# Tuning a minibinder against a bacterial zinc ribbon protein

The starting design is a 92-residue helical minibinder, and its target is a putative zinc ribbon domain-containing protein from bacteria. Every structure and outcome here is a computed prediction, untested by experiment.

Target: MHNNTCLACGMPLNDKSDFGMKNEQGSFCKHCITPDQKVKSCEEIFNGGVQFFMTAIPGTEKNFAERIVRKNMNNLPYWKKNKSLCLKGAIATDKEFQEILSKLG

Starting design: NSRVAREVLKEAERLAKKAKNKAVQRVLAFLIREIRKYPQYMEGVEEAVRKALRLVRLIEAEKDPDYKKGLAWFLQSLKNQIEEQLAELKAQ

Computed backbone of the complex, before any changes:
Amino acid sequence: MHNNTCLACGMPLNDKSDFGMKNEQGSFCKHCITPDQKVKSCEEIFNGGVQFFMTAIPGTEKNFAERIVRKNMNNLPYWKKNKSLCLKGAIATDKEFQEILSKLG
Amino acid sequence: NSRVAREVLKEAERLAKKAKNKAVQRVLAFLIREIRKYPQYMEGVEEAVRKALRLVRLIEAEKDPDYKKGLAWFLQSLKNQIEEQLAELKAQ
């Protein structure tokens, strides 16, 4: 199985410091796993992803970060199989992705 | 061969020779494969591909490991967008 991204949030898994666990479904980053090695809730992963995006890409507004993370999680098979109210809402458009790239420099 | 396809292939190959970040390496491999296999669709995804290549340069130059990870996450999102756009063009 080709496990280069986190199943729960879509983060690339570049080295050992990014990995949390691996199971029959695939790999999960450390930020998506509880201390007892279970996948965090959709809300925990969503909120963590929003905070990570805003920290990692300064100047990213919360509403925009939410739409990006929501799009990324909704694209993941892990969440497509599970109905979740935490992922209901607007997702980022292709134009919005292009706009933030213009601001990065 | 379209001019867009030749230009983006040359840049992707140049960056792939120097790339050290694993996420960057995977996206460049994906782009090179798609450009070589489907040069006729590159005009339809040109903006996204050129922005992905620019983002690759930013990631490889970035020294802050946390900022680099955020940029790499955004690169993965952009790669997914390119895949969706290419799938739409291939289905036409």

The binder's fourth helix lies across the target, setting W73 against target M11, F52 and F53, and F74 among target F53, I57, F97 and L101. Helix 3 runs beside the target's C-terminal end, while helix 2 meets the target loop around P12 and N14.

Each round edits the incumbent, the best design so far. Residues belong to the binder unless marked as the target's.

## Round 1: L55N and L71V

Is the L55N/L71V variant worse at binding than the incumbent?

Prediction: Yes, worse.

L55 in helix 3 rests against target L101, and L71 in helix 4 against target L104. Making one polar and the other shorter may weaken this hydrophobic seam. The variant cannot be placed reliably on the target, so its contacts are unknown. The starting design stays.

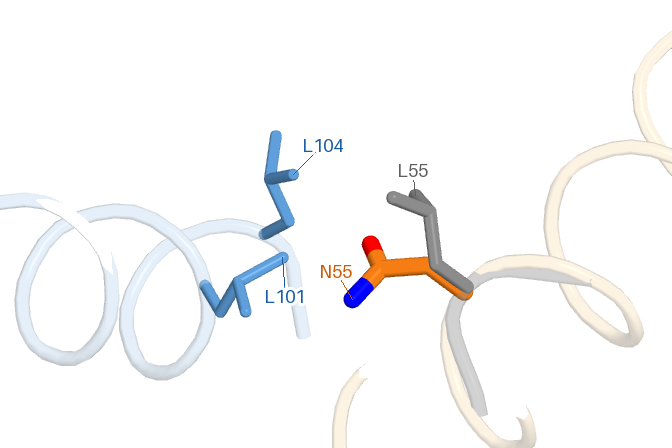
L55N overlaid on the earlier design's pose near target L101 and L104, with the old side chain gray, the new one orange and target residues blue. These views use one predicted model apiece and draw its polar contacts as dashes; the text follows the consensus of the predictions, so the two can differ.

## Round 2: K51Q and F74L

K51Q with F74L would impair recognition of the target. True?

Prediction: Not true; recognition would improve greatly.

In helix 4, the smaller L74 keeps target F53, F97 and L101 while giving up target I57, I100 and L104. In helix 3, Q51 hydrogen-bonds to the backbone of target Q98, where lysine bonded to target S102. Leucine may fit the hydrophobic patch more comfortably, though either edit could drive the gain. Both carry forward.

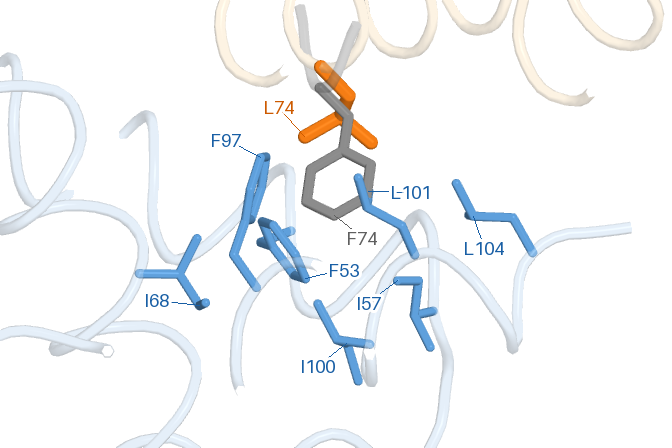
F74L among target F53, I57, F97 and L101.

## Round 3: D66I and E84R

Does the D66I/E84R variant improve binding?

Prediction: Yes, an improvement.

Neither helix 4 acid has a steady partner in the incumbent. I66 now grazes target F52, and R84 forms a salt bridge with target D94, despite the positive target K71 nearby. Shedding negative charge may suit this surface. Both edits are kept.

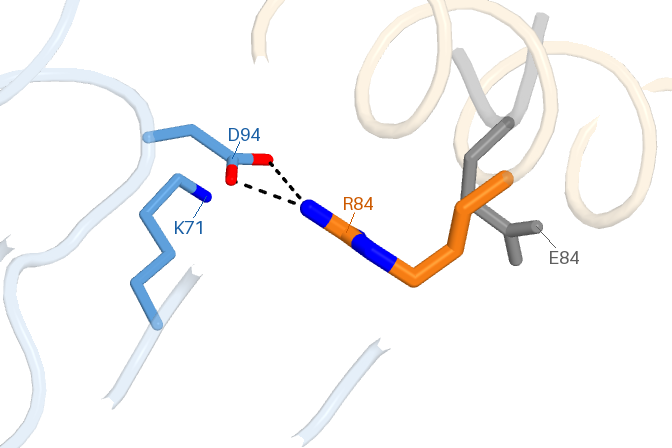
E84R near target K71 and D94.

## Round 4: R26K and L78I

What is the expected affinity change for R26K with L78I?

Prediction: A large decrease.

R26 in helix 2 hydrogen-bonds to target N14 and the backbone of target N4, whereas lysine only brushes target N3. In helix 4, I78 meets target F97 and L101 just as leucine does. The loss of arginine's branched hydrogen-bond donor is the likelier cause, but Q51 also loses its hold on target Q98. Both edits are dropped.

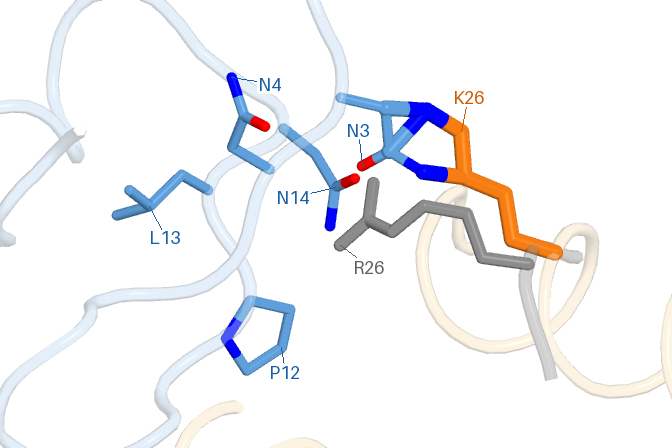
R26K beside target N3, N4 and N14.

## Round 5: E47K and L58K

How do E47K and L58K change affinity?

Prediction: They probably leave it unchanged.

Both sit in helix 3. Position 47 skims target Q98 with either charge. L58 leans on target L104 and G105; lysine keeps the former and hydrogen-bonds to its backbone, while R54 loses its backbone bonds, perhaps an even trade. The incumbent stays.

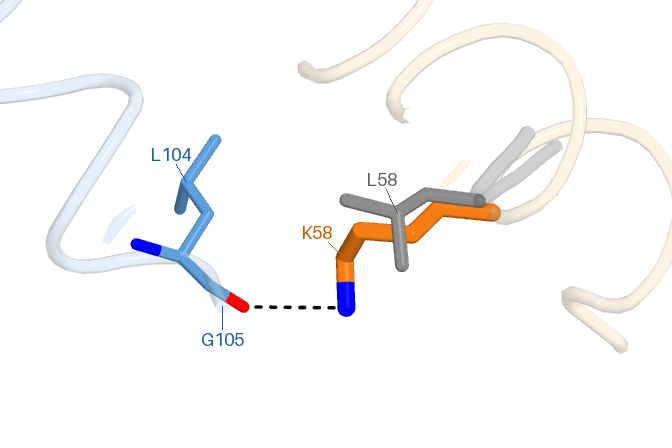
L58K beside target L104 and G105.

## Round 6: L53F and Q81M

Briefly: what do L53F and Q81M do to binding?

Prediction: No effect.

Position 53 in helix 3 has no lasting target contact either way. In helix 4, M81 gives up glutamine's hydrogen bonds to target K71 and Q98 but lies against target D94 and Q98, so packing may compensate. Neither edit is kept.

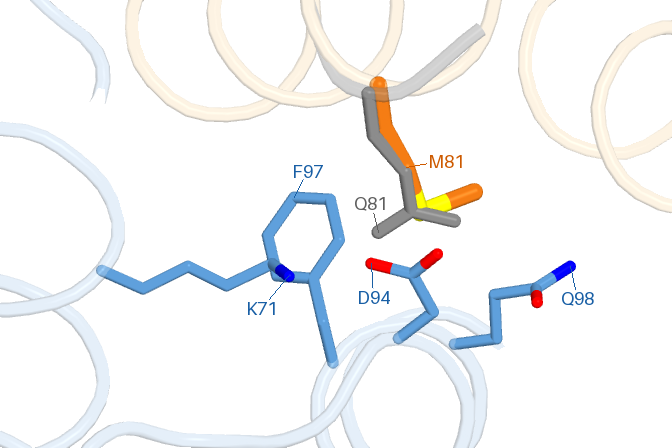
Q81M among target K71, D94, F97 and Q98.

## Round 7: N21D and R54P

Does the N21D/R54P variant bind worse than the incumbent?

Prediction: No, they're comparable.

Loop residue 21 hydrogen-bonds to target N14 as either amide or acid. Proline in helix 3 removes R54's bonds to the backbone of target L101 and L104, suggesting that these add little. The incumbent holds.

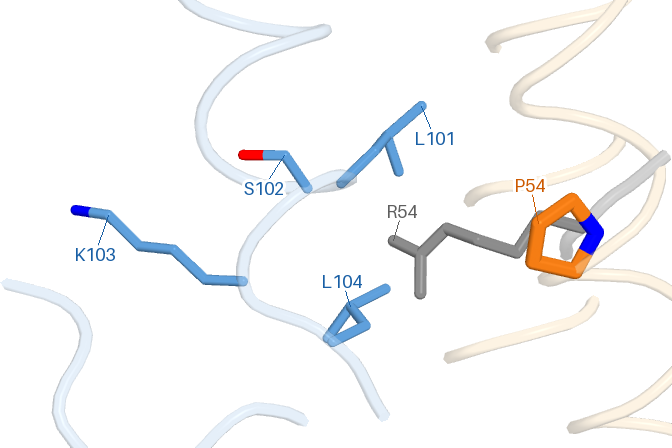
R54P near target L101 through L104.

## Round 8: L58F and R84L

L58F with R84L would impair recognition. True?

Prediction: True, recognition would be impaired.

F58 touches target L104 and G105 as leucine does. L84 loses the salt bridge to target D94 and only just reaches target N75. A greasy residue in polar surroundings or extra bulk at 58 could be responsible. Both edits are discarded.

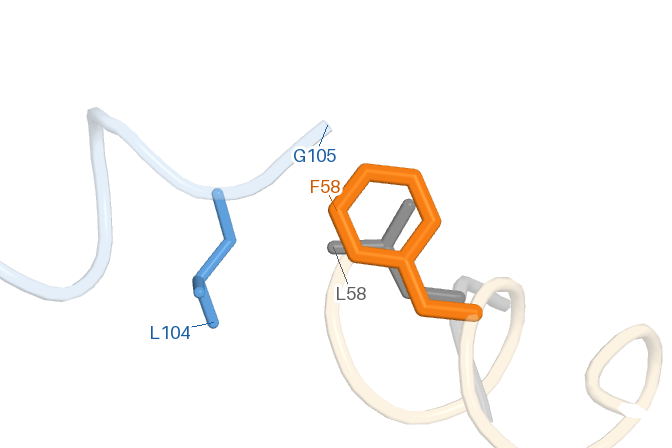
L58F beside target L104 and G105.

## Round 9: A72M and S77M

Is the A72M/S77M variant an improvement in binding?

Prediction: Yes, it is.

Both edits lengthen helix 4 side chains. M72 settles onto target P12, which alanine scarcely reaches. M77 trades serine's hydrogen bond to target N72 for packing against target I68 and N72, and keeps target F97. The methionines plausibly fill spare room, and both join the incumbent.

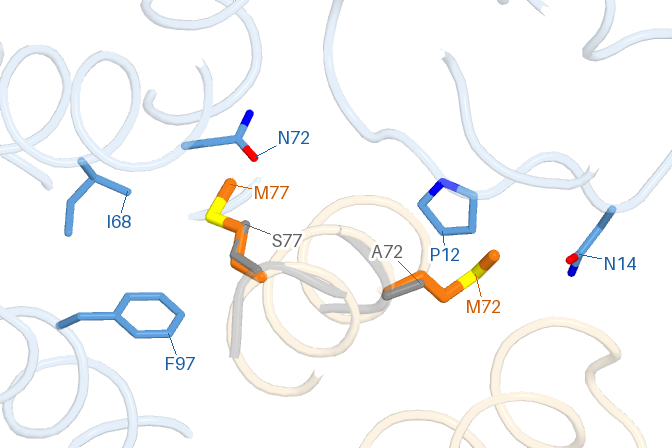
S77M and A72M with target P12, I68, N72 and F97.

## Round 10: K22L and R54A

What affinity change is expected from K22L and R54A?

Prediction: None to speak of.

In helix 2, L22 rests on target N14 as lysine does. A54 forfeits the bonds to the backbone of target L101 and L104, which again look dispensable. The incumbent is unchanged.

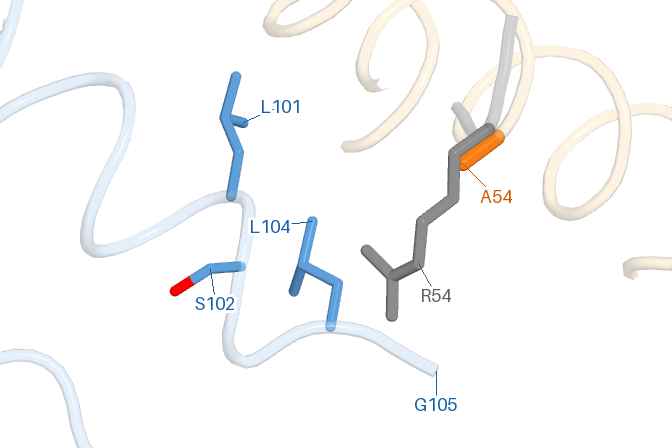
R54A near target L101, S102, L104 and G105.

## Round 11: M72E and Q81L

How do M72E and Q81L shift affinity?

Prediction: Probably not at all.

E72 exchanges methionine's contact with target P12 for a hydrogen bond to target N14. L81 makes the opposite swap, losing a hydrogen bond to target Q98 while nestling against target D94, F97 and Q98. The trades may balance, and neither is kept.

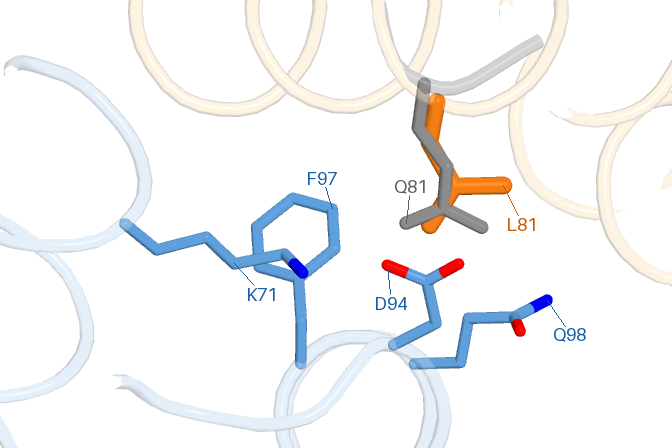
Q81L among target K71, D94, F97 and Q98.

## Round 12: E47A and L78N

In short: E47A, L78N and binding?

Prediction: No effect.

A47, like glutamate, hardly meets target Q98. N78 retains leucine's contacts with target F97 and L101 and adds a hydrogen bond to target Q98, which may offset the cost of its polarity. The incumbent remains.

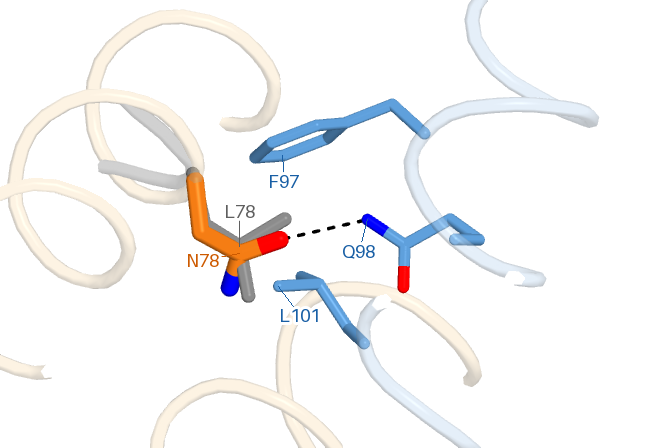
L78N beside target F97, Q98 and L101.

## Round 13: G70R and R84H

Is the G70R/R84H variant a weaker binder than the incumbent?

Prediction: No, the two are comparable.

G70 in helix 4 makes only glancing contacts, while arginine lies along target F52, T55 and A56 and hydrogen-bonds to that threonine. H84 loses the salt bridge to target D94. Gain and loss may cancel, or both may be minor. Neither edit carries forward.

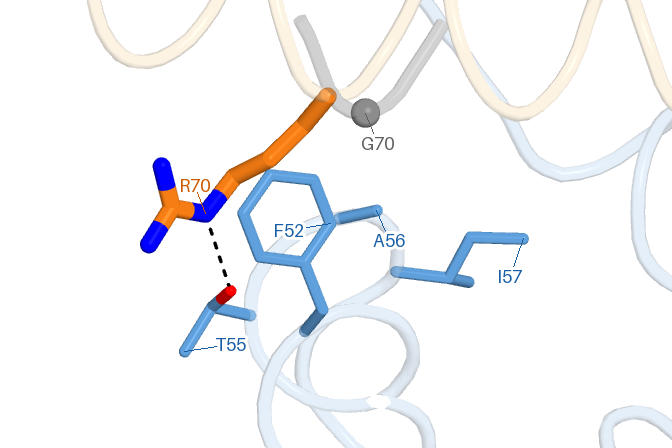
G70R near target F52, T55, A56 and I57.

## Round 14: Q81M and A87E

Q81M with A87E would impair recognition. True?

Prediction: Not true; recognition stays steady.

M81 loses the hydrogen bond to target Q98 but sits against target D94, F97 and Q98. Farther along helix 4, position 87 has no stable partner before or after. The incumbent stays.

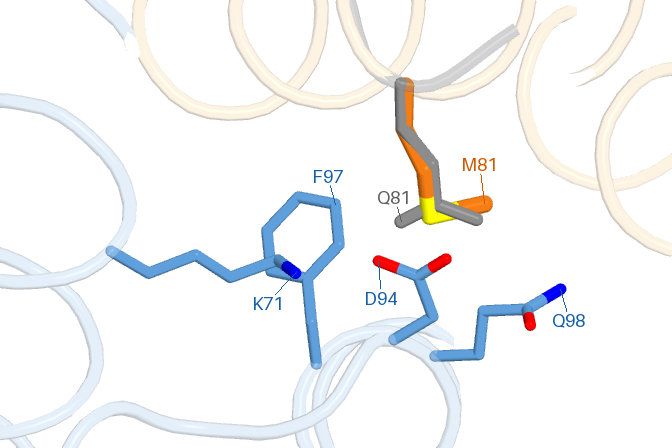
Q81M with target K71, D94, F97 and Q98.

## Round 15: A23K and M77Q

Does the A23K/M77Q variant improve binding?

Prediction: No, a large regression.

In helix 2, K23 still touches target P12 but lacks alanine's backbone hydrogen bond to target N14. N21 and R26 lose their hydrogen bonds too, suggesting that lysine crowds the target loop. Q77 keeps target N72 and F97 but loses methionine's contact with target I68. Either edit could be costly, and both are dropped.

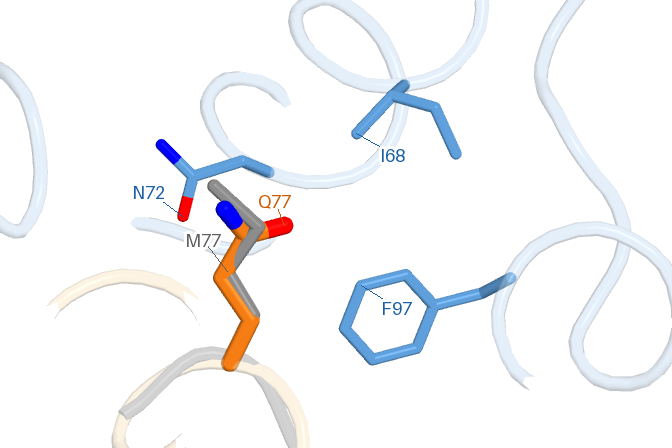
M77Q among target I68, N72 and F97.

## Round 16: R54K and Q81L

What is the expected affinity change for R54K with Q81L?

Prediction: Essentially none.

K54 keeps arginine's bond to the backbone of target L104 but not to target L101. L81 again substitutes packing for glutamine's hydrogen bond to target Q98. Both positions appear tolerant, and the incumbent holds.

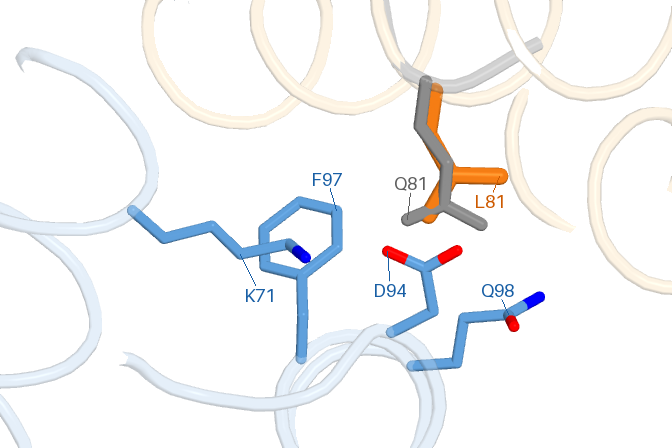
Q81L beside target K71, D94, F97 and Q98.

## Round 17: E47N and L58N

How do E47N and L58N affect affinity?

Prediction: They probably leave it as it is.

Position 47 remains at the fringe of target Q98. N58 reduces leucine's contact with target L104 and G105 to a light touch on the former, so this edge seems to contribute little. Neither edit is kept.

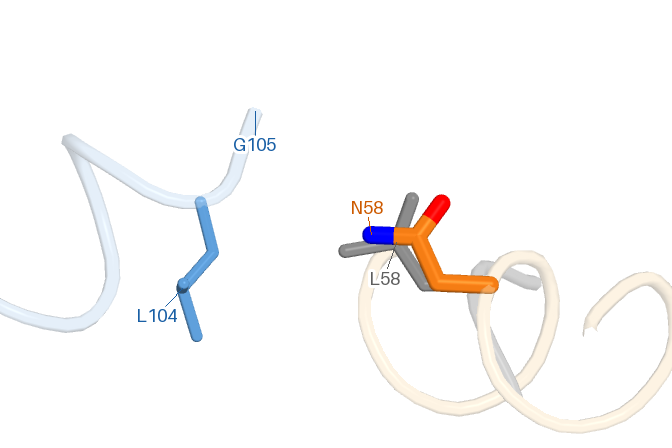
L58N near target L104 and G105.

## What this target wants

The best design comes from round 9 and carries K51Q, D66I, A72M, F74L, S77M and E84R. It is predicted to bind far better than the start, with a confidently modelled interface.

Final design: NSRVAREVLKEAERLAKKAKNKAVQRVLAFLIREIRKYPQYMEGVEEAVRQALRLVRLIEAEKDPIYKKGLMWLLQMLKNQIERQLAELKAQ

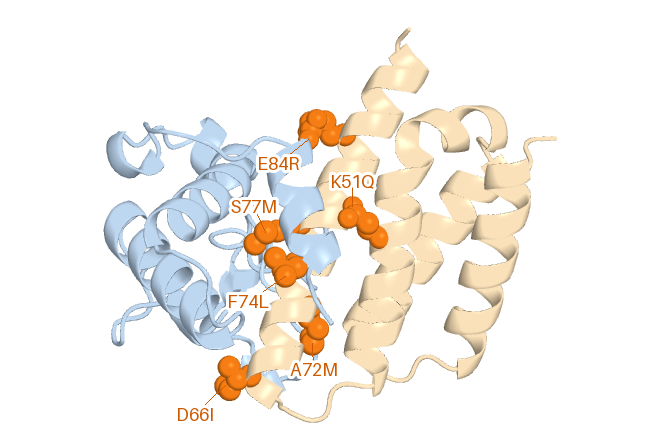
The final complex, with the target pale blue, the binder pale orange and side chains that differ from the start as orange spheres.

Because the edits come in pairs, preferences at single positions are inferences. The predictions favor a hydrophobic face on helix 4: aromatic W73, never varied, against target M11, F52 and F53; leucine at 74 against target F53, F97 and L101; and methionine at 77 reaching target I68. On helix 2, they favor a small residue at 23 and arginine at 26, preserving hydrogen bonds to the target's N-terminal loop.

Around that core, Q51, I66, M72 and R84 accompany predicted gains, although the last two can be replaced in some pairings. Positions 47, 54 and 81 accept varied side chains, and 58 tolerates polar ones.

The predictions disfavor trimming the leucines at 55 and 71 together, pairing an aromatic 58 with leucine at 84 and, most strongly, combining lysine at 23 with a polar 77, or lysine at 26 with isoleucine at 78.